# An antibody Fv against a plant epimerase/dehydratase domain

The binder covers a patch where helices meet exposed loops on an NAD-dependent epimerase/dehydratase domain-containing protein from flowering plants. Hydrophobic side chains lie beside a charged stretch rich in lysines and acids.

Target sequence: MSKVCVTGAAGYIASWLVKKLLERGCTVHGTLRNLGDEKKAGLLRGLPGAAERLVLFEADIYDAASFEPAIQGCEFVFLVATPLQHNSGSSKVTTH

Starting Fv: VH: QVQLVQSGAEVKKPGASVKVSCKASGYTLTASAINWVRQAPGQGLEWMGWILPFSGYTNYAQKVQGRVTMTADTSTSTAYMDLRSLRSDDTAVYYCARDDPFDDGDSYLQMPVWGQGTTVTVSS VL: DIVMTQTPLSLSVTPGQPASISCKSSQSFVSSSGSTSLYWYLQKPGQPPQLLIYEVSNRASGVPDRFSGSGSGTDFTLKISRVEAEDVGIYYCMQEYKGLGTFGQGTKVEIK

Predicted starting complex, target first:
């Protein structure tokens, strides 16, 4: 099965993608800013298939080189952004 | 407008169990945690644990470990807290509270949204 | 468990005067990434708690700028520059570390 990298893997959109990829039998390399974040890591590690086929890496979106360990050996890389709030009137958007 | 609406007040005898529900409206329970916090009469807040509805992963405070089970049904956007072997010192208002959804950053708001509370009275 | 100790446990304040609440932890809870998950909540009479300050010093949306948080290590402070009648209630600090949260005992703020 395919080996796939998903950035920001605990984000709202990215976590759904990780779930679907694991359901298809893919090996998934997921990145998090902080592997010590028990809620974010637990979100992903609790998914069906994760114990066998999910590997989490620490990576910083402001340091492209930090992604190299996660990307290695992957057929695809999904760069996923998760908005912090709605577009109109939003402050961070910064985010949407 | 995000709301958490909890089930109604309960009166229980020691040794029984209680199951409190927490229904989310205005969004789907996905990439965020639902926390449970209780407050005994005249006392402060006590964190009990959290569940991640997306994966079913849970983490419980040591004081209630072994007596509590937290579950969620994402199809109905409802989280549940089941507390067993009730004692008189479990008398409290029980709150559910959700975190903001996760993003790519290191930081997210913990418990910006709270339910109205559910009073559980354990009569001795 | 990390114990959070608030002082004072009660404040009576003349409207318009400042208030200051201390929160001290029994040990450091800085994450491996360097963040400090220290939060302040206000519980107004008859209401559930509401978030005021996240990660030591950041005001939640809609919180007036008369509220400020500060601190580091094990010592944290919430300040209200000018207390108003709507600020009455019980203030709690809370920490989270390795997935476990604890609250302080609360500080009741009343108007004279």
């Amino acid at each position: 099965m395919s080996k796939v990298c998903v950035t920001g893997a605990a984000g709202y959109i990215a976590s759904w993608l990780v779930k679907k990829l694991l359901e298809r039998g893919c090996t998934v390399h997921g990145t998090l800013r902080n592997l010590g974040d028990e809620k974010k890591a637990g979100l992903l590690r609790g998914l069906p298939g994760a114990a066998e086929r999910l590997v989490l890496f620490e990576a910083d979106i402001y340091d492209a080189a930090s992604f190299e360990p996660a990307i290695q050996g992957c057929e695809f890389v999904f760069l996923v952004a998760t908005p912090l709030q709605h577009n109109s009137g939003s402050s961070k958007v910064t985010t949407h | 407008q995000v709301q958490l609406v909890q089930s109604g007040a309960e009166v229980k005898k020691p040794g029984a169990s209680v199951k409190v529900s927490c229904k989310a409206s205005g969004y789907t329970l996905t990439a965020s945690a639902i926390n449970w916090v209780r407050q005994a009469p005249g006392q402060g807040l006590e964190w009990m644990g959290w569940i991640l509805p997306f994966s079913g992963y849970t983490n419980y405070a040591q004081k209630v470990q072994g007596r509590v089970t937290m579950t969620a049904d994402t199809s109905t956007s409802t989280a549940y807290m089941d507390l067993r072997s009730l004692r008189s010192d479990d008398t409290a208002v029980y709150y559910c509270a959700r975190d903001d959804p996760f993003d790519d950053g290191d930081s997210y708001l913990q418990m910006p949204v709270w339910g109205q509370g559910t009073t559980v009275t354990v009569s001795s | 468990d990390i114990v959070m100790t608030q002082t004072p446990l009660s404040l009576s304040v003349t409207p318009g005067q400042p208030a200051s609440i201390s929160c001290k932890s029994s040990q450091s809870f800085v994450s491996s990434s360097g963040s400090t998950s220290l939060y302040w909540y206000l519980q107004k009479p008859g209401q559930p708690p509401q978030l005021l300050i996240y990660e030591v010093s950041n005001r939640a949306s809609g919180v007036p700028d008369r509220f400020s948080g500060s601190g580091s290590g094990t010592d944290f402070t919430l300040k209200i520059s000018r207390v108003e009648a709507e600020d009455v209630g019980i203030y709690y600090c809370m920490q989270e570390y390795k997935g476990l949260g604890t609250f302080g005992q609360g500080t009741k703020v009343e108007i004279k």

All structures here are computed, and every verdict on binding is a prediction rather than a measurement. Binder residues carry H: (heavy) or L: (light), target residues have no prefix, and numbering is sequential along each chain. Each trial modifies the baseline, the best design so far.

## The helical face and its rim

Trial 1 combines H:F54→Y, H:F102→M and H:Y108→D. H:F54 rests against S15, W16, K19, L43 and L47, H:F102 against A10, K39, K40 and L43, and H:Y108 hydrogen-bonds to D37 while touching both lysines. Predicted binding is far weaker, with no reliable pose. Disturbing three aromatic contacts at once may cost too much packing.

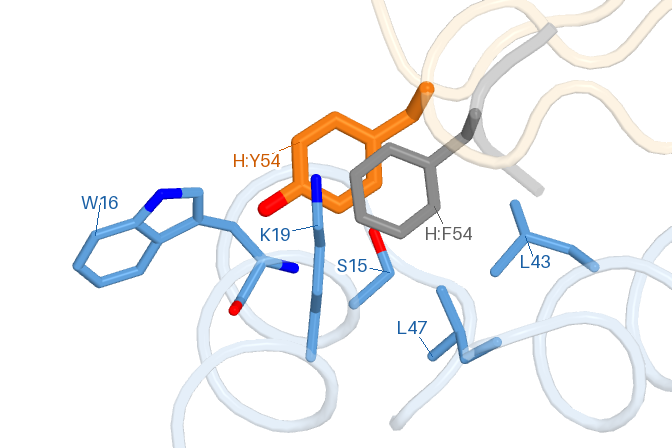
H:F54→Y beside S15, W16, K19, L43 and L47, with the old side chain gray, the new one orange and target residues blue. Throughout, dashed lines are the polar contacts of just the one model drawn; only those that persist from model to model count as bonds in the text.

Trial 2 makes H:S55→D, L:S32→D and L:S33→T. H:S55 hydrogen-bonds to the backbone of G42 and L43, L:S32 bonds to N34, and L:S33 grazes N34. The variant comes out far behind in the prediction and cannot be placed confidently. Aspartate may suit position 55 poorly because, unlike serine, it cannot donate a side-chain hydrogen bond to backbone carbonyls.

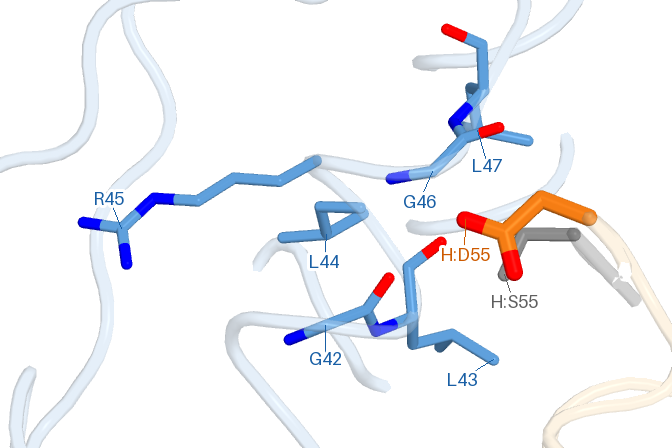
H:S55→D near G42, L43, G46 and L47, overlaid on the baseline pose.

Trial 3 tries H:S55→N and H:F102→Y at the same helical contacts, plus L:G99→K, where glycine brushes E38. The predicted loss is large, and the pose uncertain. Both heavy-chain replacements are bigger, so crowding is plausible.

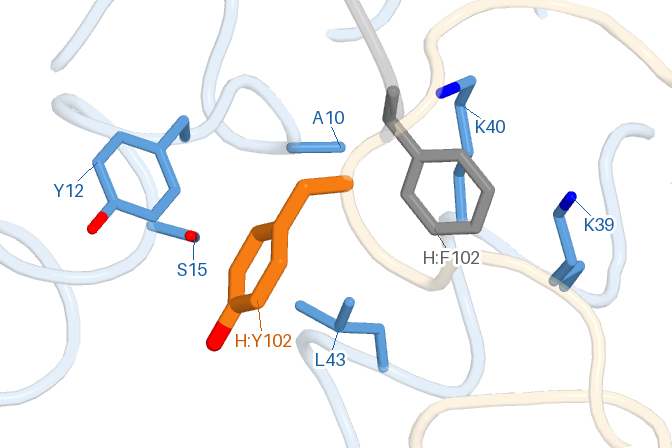
H:F102→Y among A10, Y12, S15, K39, K40 and L43.

Trial 4 joins H:T30→M, at a contact with Y12, to H:F102→D, beside the lysines and L43, and L:S33→N, near N34. This is a much poorer predicted binder, without a dependable pose. Aspartate might complement the lysines' charge, but it probably cannot replace a ring lying against their hydrocarbon stems.

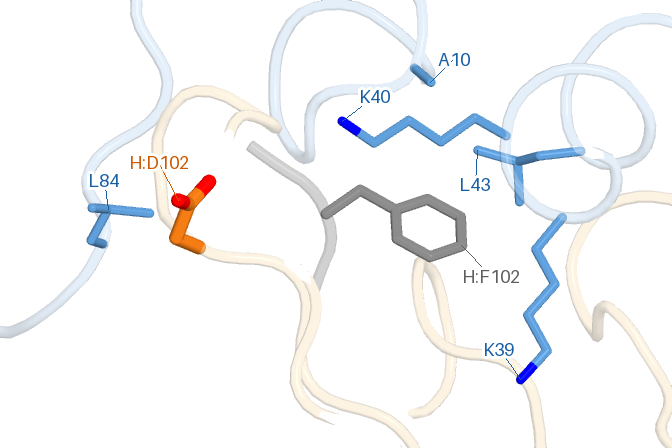
H:F102→D with A10, K39, K40, L43 and L84, overlaid on the baseline pose.

## Around K39 and the neighbouring loop

Trial 5 introduces H:L52→F, H:Y108→E and L:S33→T. The leucine touches K39, G42 and L43, the tyrosine D37 and both lysines, and the serine just reaches N34. Predicted binding is weaker. H:F52 keeps K39 and L43, H:E108 only grazes K40, and L:T33 settles against N34. H:D106 gains a salt bridge to R33, but the H:A33–K39 and H:W50–E38 contacts and the H:S55–G42 hydrogen bond disappear. The bulkier ring may push its neighbours away.

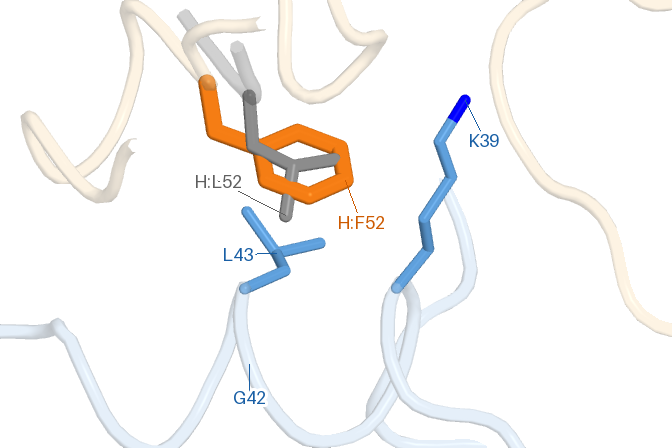
H:L52→F beside K39, G42 and L43.

Trial 6 brings H:L29→F, H:A31→Q and L:S32→R. H:L29 has no stable contact, H:A31 touches Y12, and L:S32 bonds to N34. The variant comes out ahead in the prediction, and all three substitutions enter the baseline. H:F29 stays off the target, H:Q31 retains Y12, and L:R32 forms a salt bridge with E58. H:D106 pairs with R33, while the H:S55–L43 and H:F102–A10 packing lapses. Arginine's reach and charge offer the likeliest explanation, though its effect is not isolated.

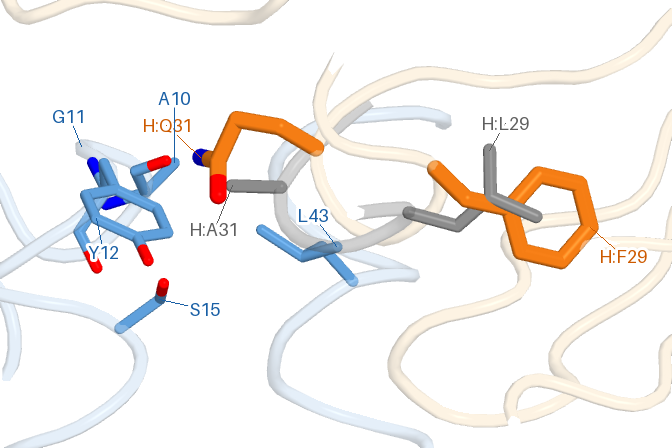
H:A31→Q and H:L29→F with A10, G11, Y12, S15 and L43.

Trial 7 makes H:L52→V, H:Q110→Y and L:S37→L. H:L52 lies against K39, G42 and L43, H:Q110 hydrogen-bonds to K39, and L:S37 has no lasting contact. The result is a predicted gain, and all three are carried forward. In a shifted pose, H:V52 holds K39 and L43, H:Y110 bonds to the S91 backbone, and L:L37 remains clear of the target. H:S55 regains its L43 packing, H:Y108 leaves D37, and H:D106 bonds to N34 while approaching the like-charged D37. Valine and phenylalanine both give up G42, so a smaller residue at 52 may simply let the loop sit better.

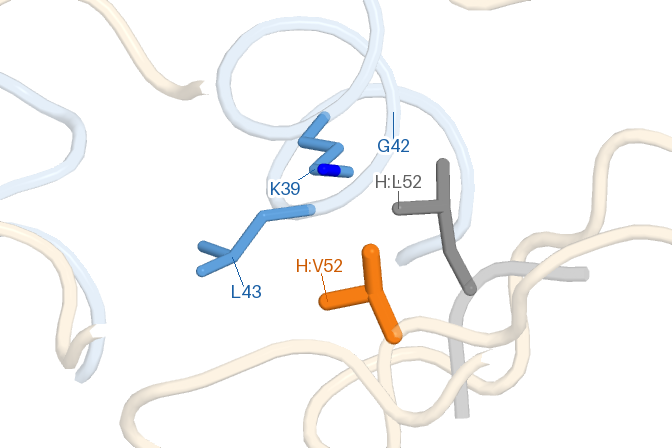
H:L52→V beside K39, G42 and L43.

## The G42 edge and nearby loop positions

Trial 8 pairs H:Y57→F, which touches G42, with H:P112→K and L:S61→T, neither in steady contact. Predicted binding falls sharply, and no convincing pose emerges. The lost hydroxyl or altered loop shape could be responsible, but the contacts do not say.

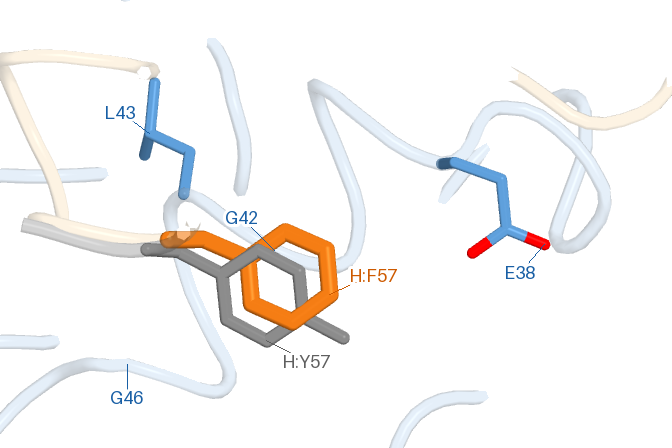
H:Y57→F near E38, G42, L43 and G46, overlaid on the baseline pose.

Trial 9 repeats H:Y57→F with H:S107→L and H:L109→F. H:S107 bonds to D37 through both backbone and side chain and touches K39, which H:L109 skims. The design falls far behind in the prediction, its pose unresolved. Leucine cannot supply serine's side-chain hydrogen bond, although the shared H:Y57→F is also suspect.

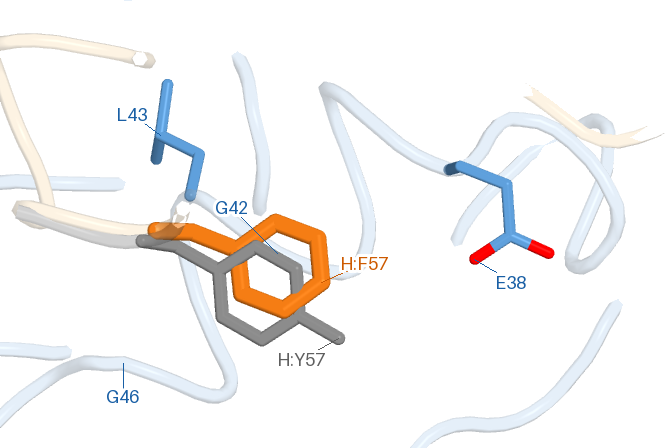
H:Y57→F with E38, G42, L43 and G46, this variant also laid onto the baseline pose.

## The light-chain edge

Trial 10 makes H:P112→A, L:V30→L and L:S33→N, all at positions currently without steady target contacts. It is a better predicted binder and becomes the baseline. The pose shifts, yet among the new residues only L:N33 reaches the target, brushing N34. Contacts do not explain the gain, though removing proline may let CDR-H3 settle differently.

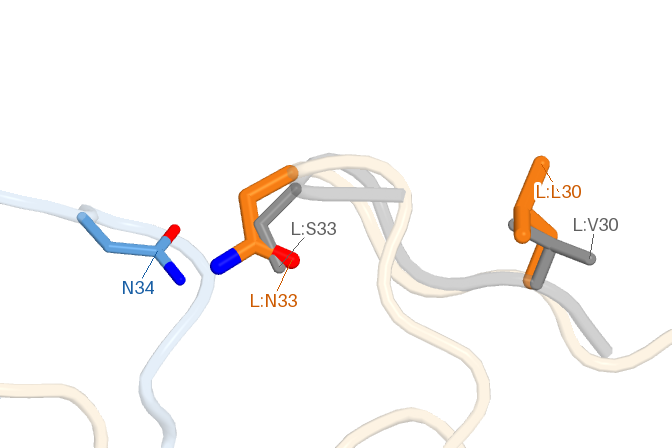
L:S33→N and L:V30→L with N34.

Trial 11 combines H:Y108→S, L:R32→I and L:G99→A. H:Y108 now bonds to K39 through its backbone, L:R32 pairs with E58, and L:G99 grazes E38. A predicted loss follows. The pose moves, H:S108 preserves the backbone bond, and L:I32, L:A99 and H:T28 touch G36, E38 and Y12 respectively. This added packing apparently fails to repay the lost salt bridge.

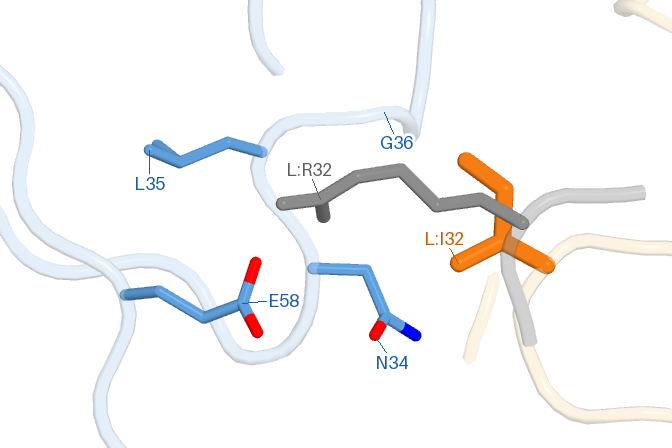
L:R32→I with N34, L35, G36 and E58.

## The heavy-chain loops across the site

Trial 12 makes H:S55→N, H:Y57→N and H:F102→G. The first two positions meet the helix around G42, and the third covers K39, K40 and L43. Predicted binding is much weaker, with no trustworthy pose. Removing two rings probably strips away considerable packing.

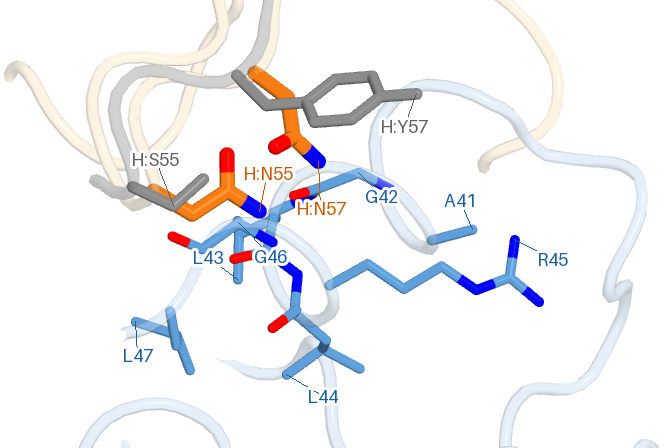
H:S55→N and H:Y57→N along A41 to L47, overlaid on the baseline pose.

Trial 13 introduces H:Q31→L, H:D103→S and H:D106→L. H:Q31 touches Y12, H:D103 contacts L84 and bonds to K40 through its backbone, and H:D106 sits against N34, close to D37. The predicted loss is large, and placement is unreliable. Any relief of repulsion from D37 seems outweighed, perhaps because the aspartates shape the loop or complement this lysine-rich surface.

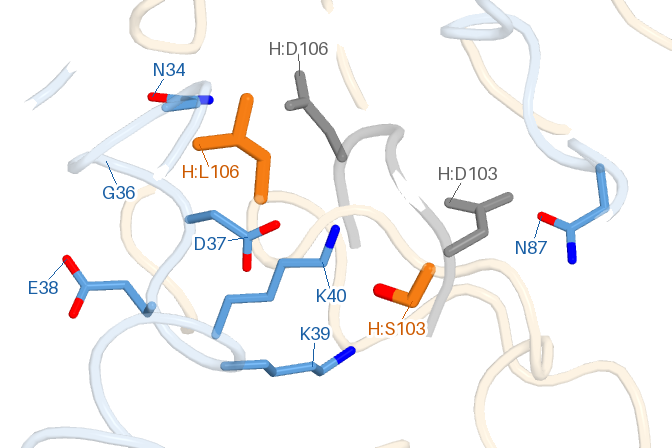
H:D106→L and H:D103→S near N34, D37, K39, K40 and N87, overlaid on the baseline pose.

Trial 14 tries H:Y110→T, L:F29→I and L:G101→S, none of which holds a steady contact in the current baseline. Predicted binding is essentially unchanged, so the baseline stays. In a shifted pose, H:T110 skims K39, H:Q31 bonds to S15, and H:R98 bonds to the G89 backbone. H:S107 loses its bonds to D37, and H:D106 moves away from that acid. These changes may roughly cancel.

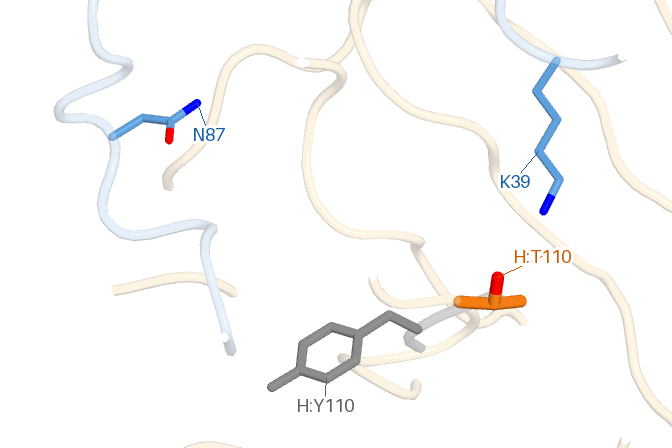
H:Y110→T with K39 and N87.

Trial 15 makes H:A33→L, H:F102→G and L:N33→S. The alanine touches K39, the phenylalanine both lysines and L43, and the asparagine brushes N34. The variant is a far poorer predicted binder and finds no clear pose. Leucine may crowd K39, while glycine leaves a gap beside it.

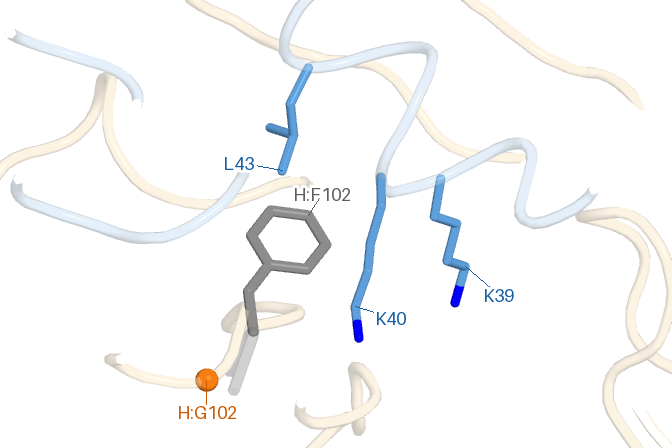
H:F102→G beside K39, K40 and L43.

## What the target favors

The best design comes from trial 10 and also carries the substitutions of trials 6 and 7. Its predicted binding is far stronger than the starting Fv's, and its modelled interface is confident.

Final Fv: VH: QVQLVQSGAEVKKPGASVKVSCKASGYTFTQSAINWVRQAPGQGLEWMGWIVPFSGYTNYAQKVQGRVTMTADTSTSTAYMDLRSLRSDDTAVYYCARDDPFDDGDSYLYMAVWGQGTTVTVSS VL: DIVMTQTPLSLSVTPGQPASISCKSSQSFLSRNGSTLLYWYLQKPGQPPQLLIYEVSNRASGVPDRFSGSGSGTDFTLKISRVEAEDVGIYYCMQEYKGLGTFGQGTKVEIK

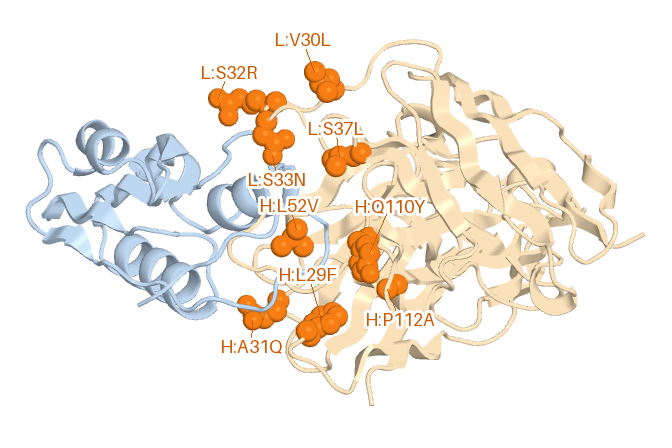
The final complex, with the target pale blue, the binder pale orange and side chains that differ from the start as orange spheres.

The predictions favor surrounding K39 with both packing and charge: small H:A33, aromatic H:W50 and H:F102, compact H:V52, and a salt bridge from H:D99. Along the helices, they favor H:F54 against the W16, L43 and L47 patch, small H:S55 bonding to the backbone, and H:Y57 over G42. CDR-H3 adds backbone hydrogen bonds to R33, D37, K39 and K40, while a long, positive side chain at L:32 reaches E58.

The predictions argue against replacing H:F102, H:S55 or H:Y57, since every variant doing so suffers a large loss. They also discourage extra bulk beside K39, removing the CDR-H3 aspartates at 103 and 106, and an acidic or hydrophobic residue at L:32. Because substitutions always come in groups, these remain inferences about individual positions.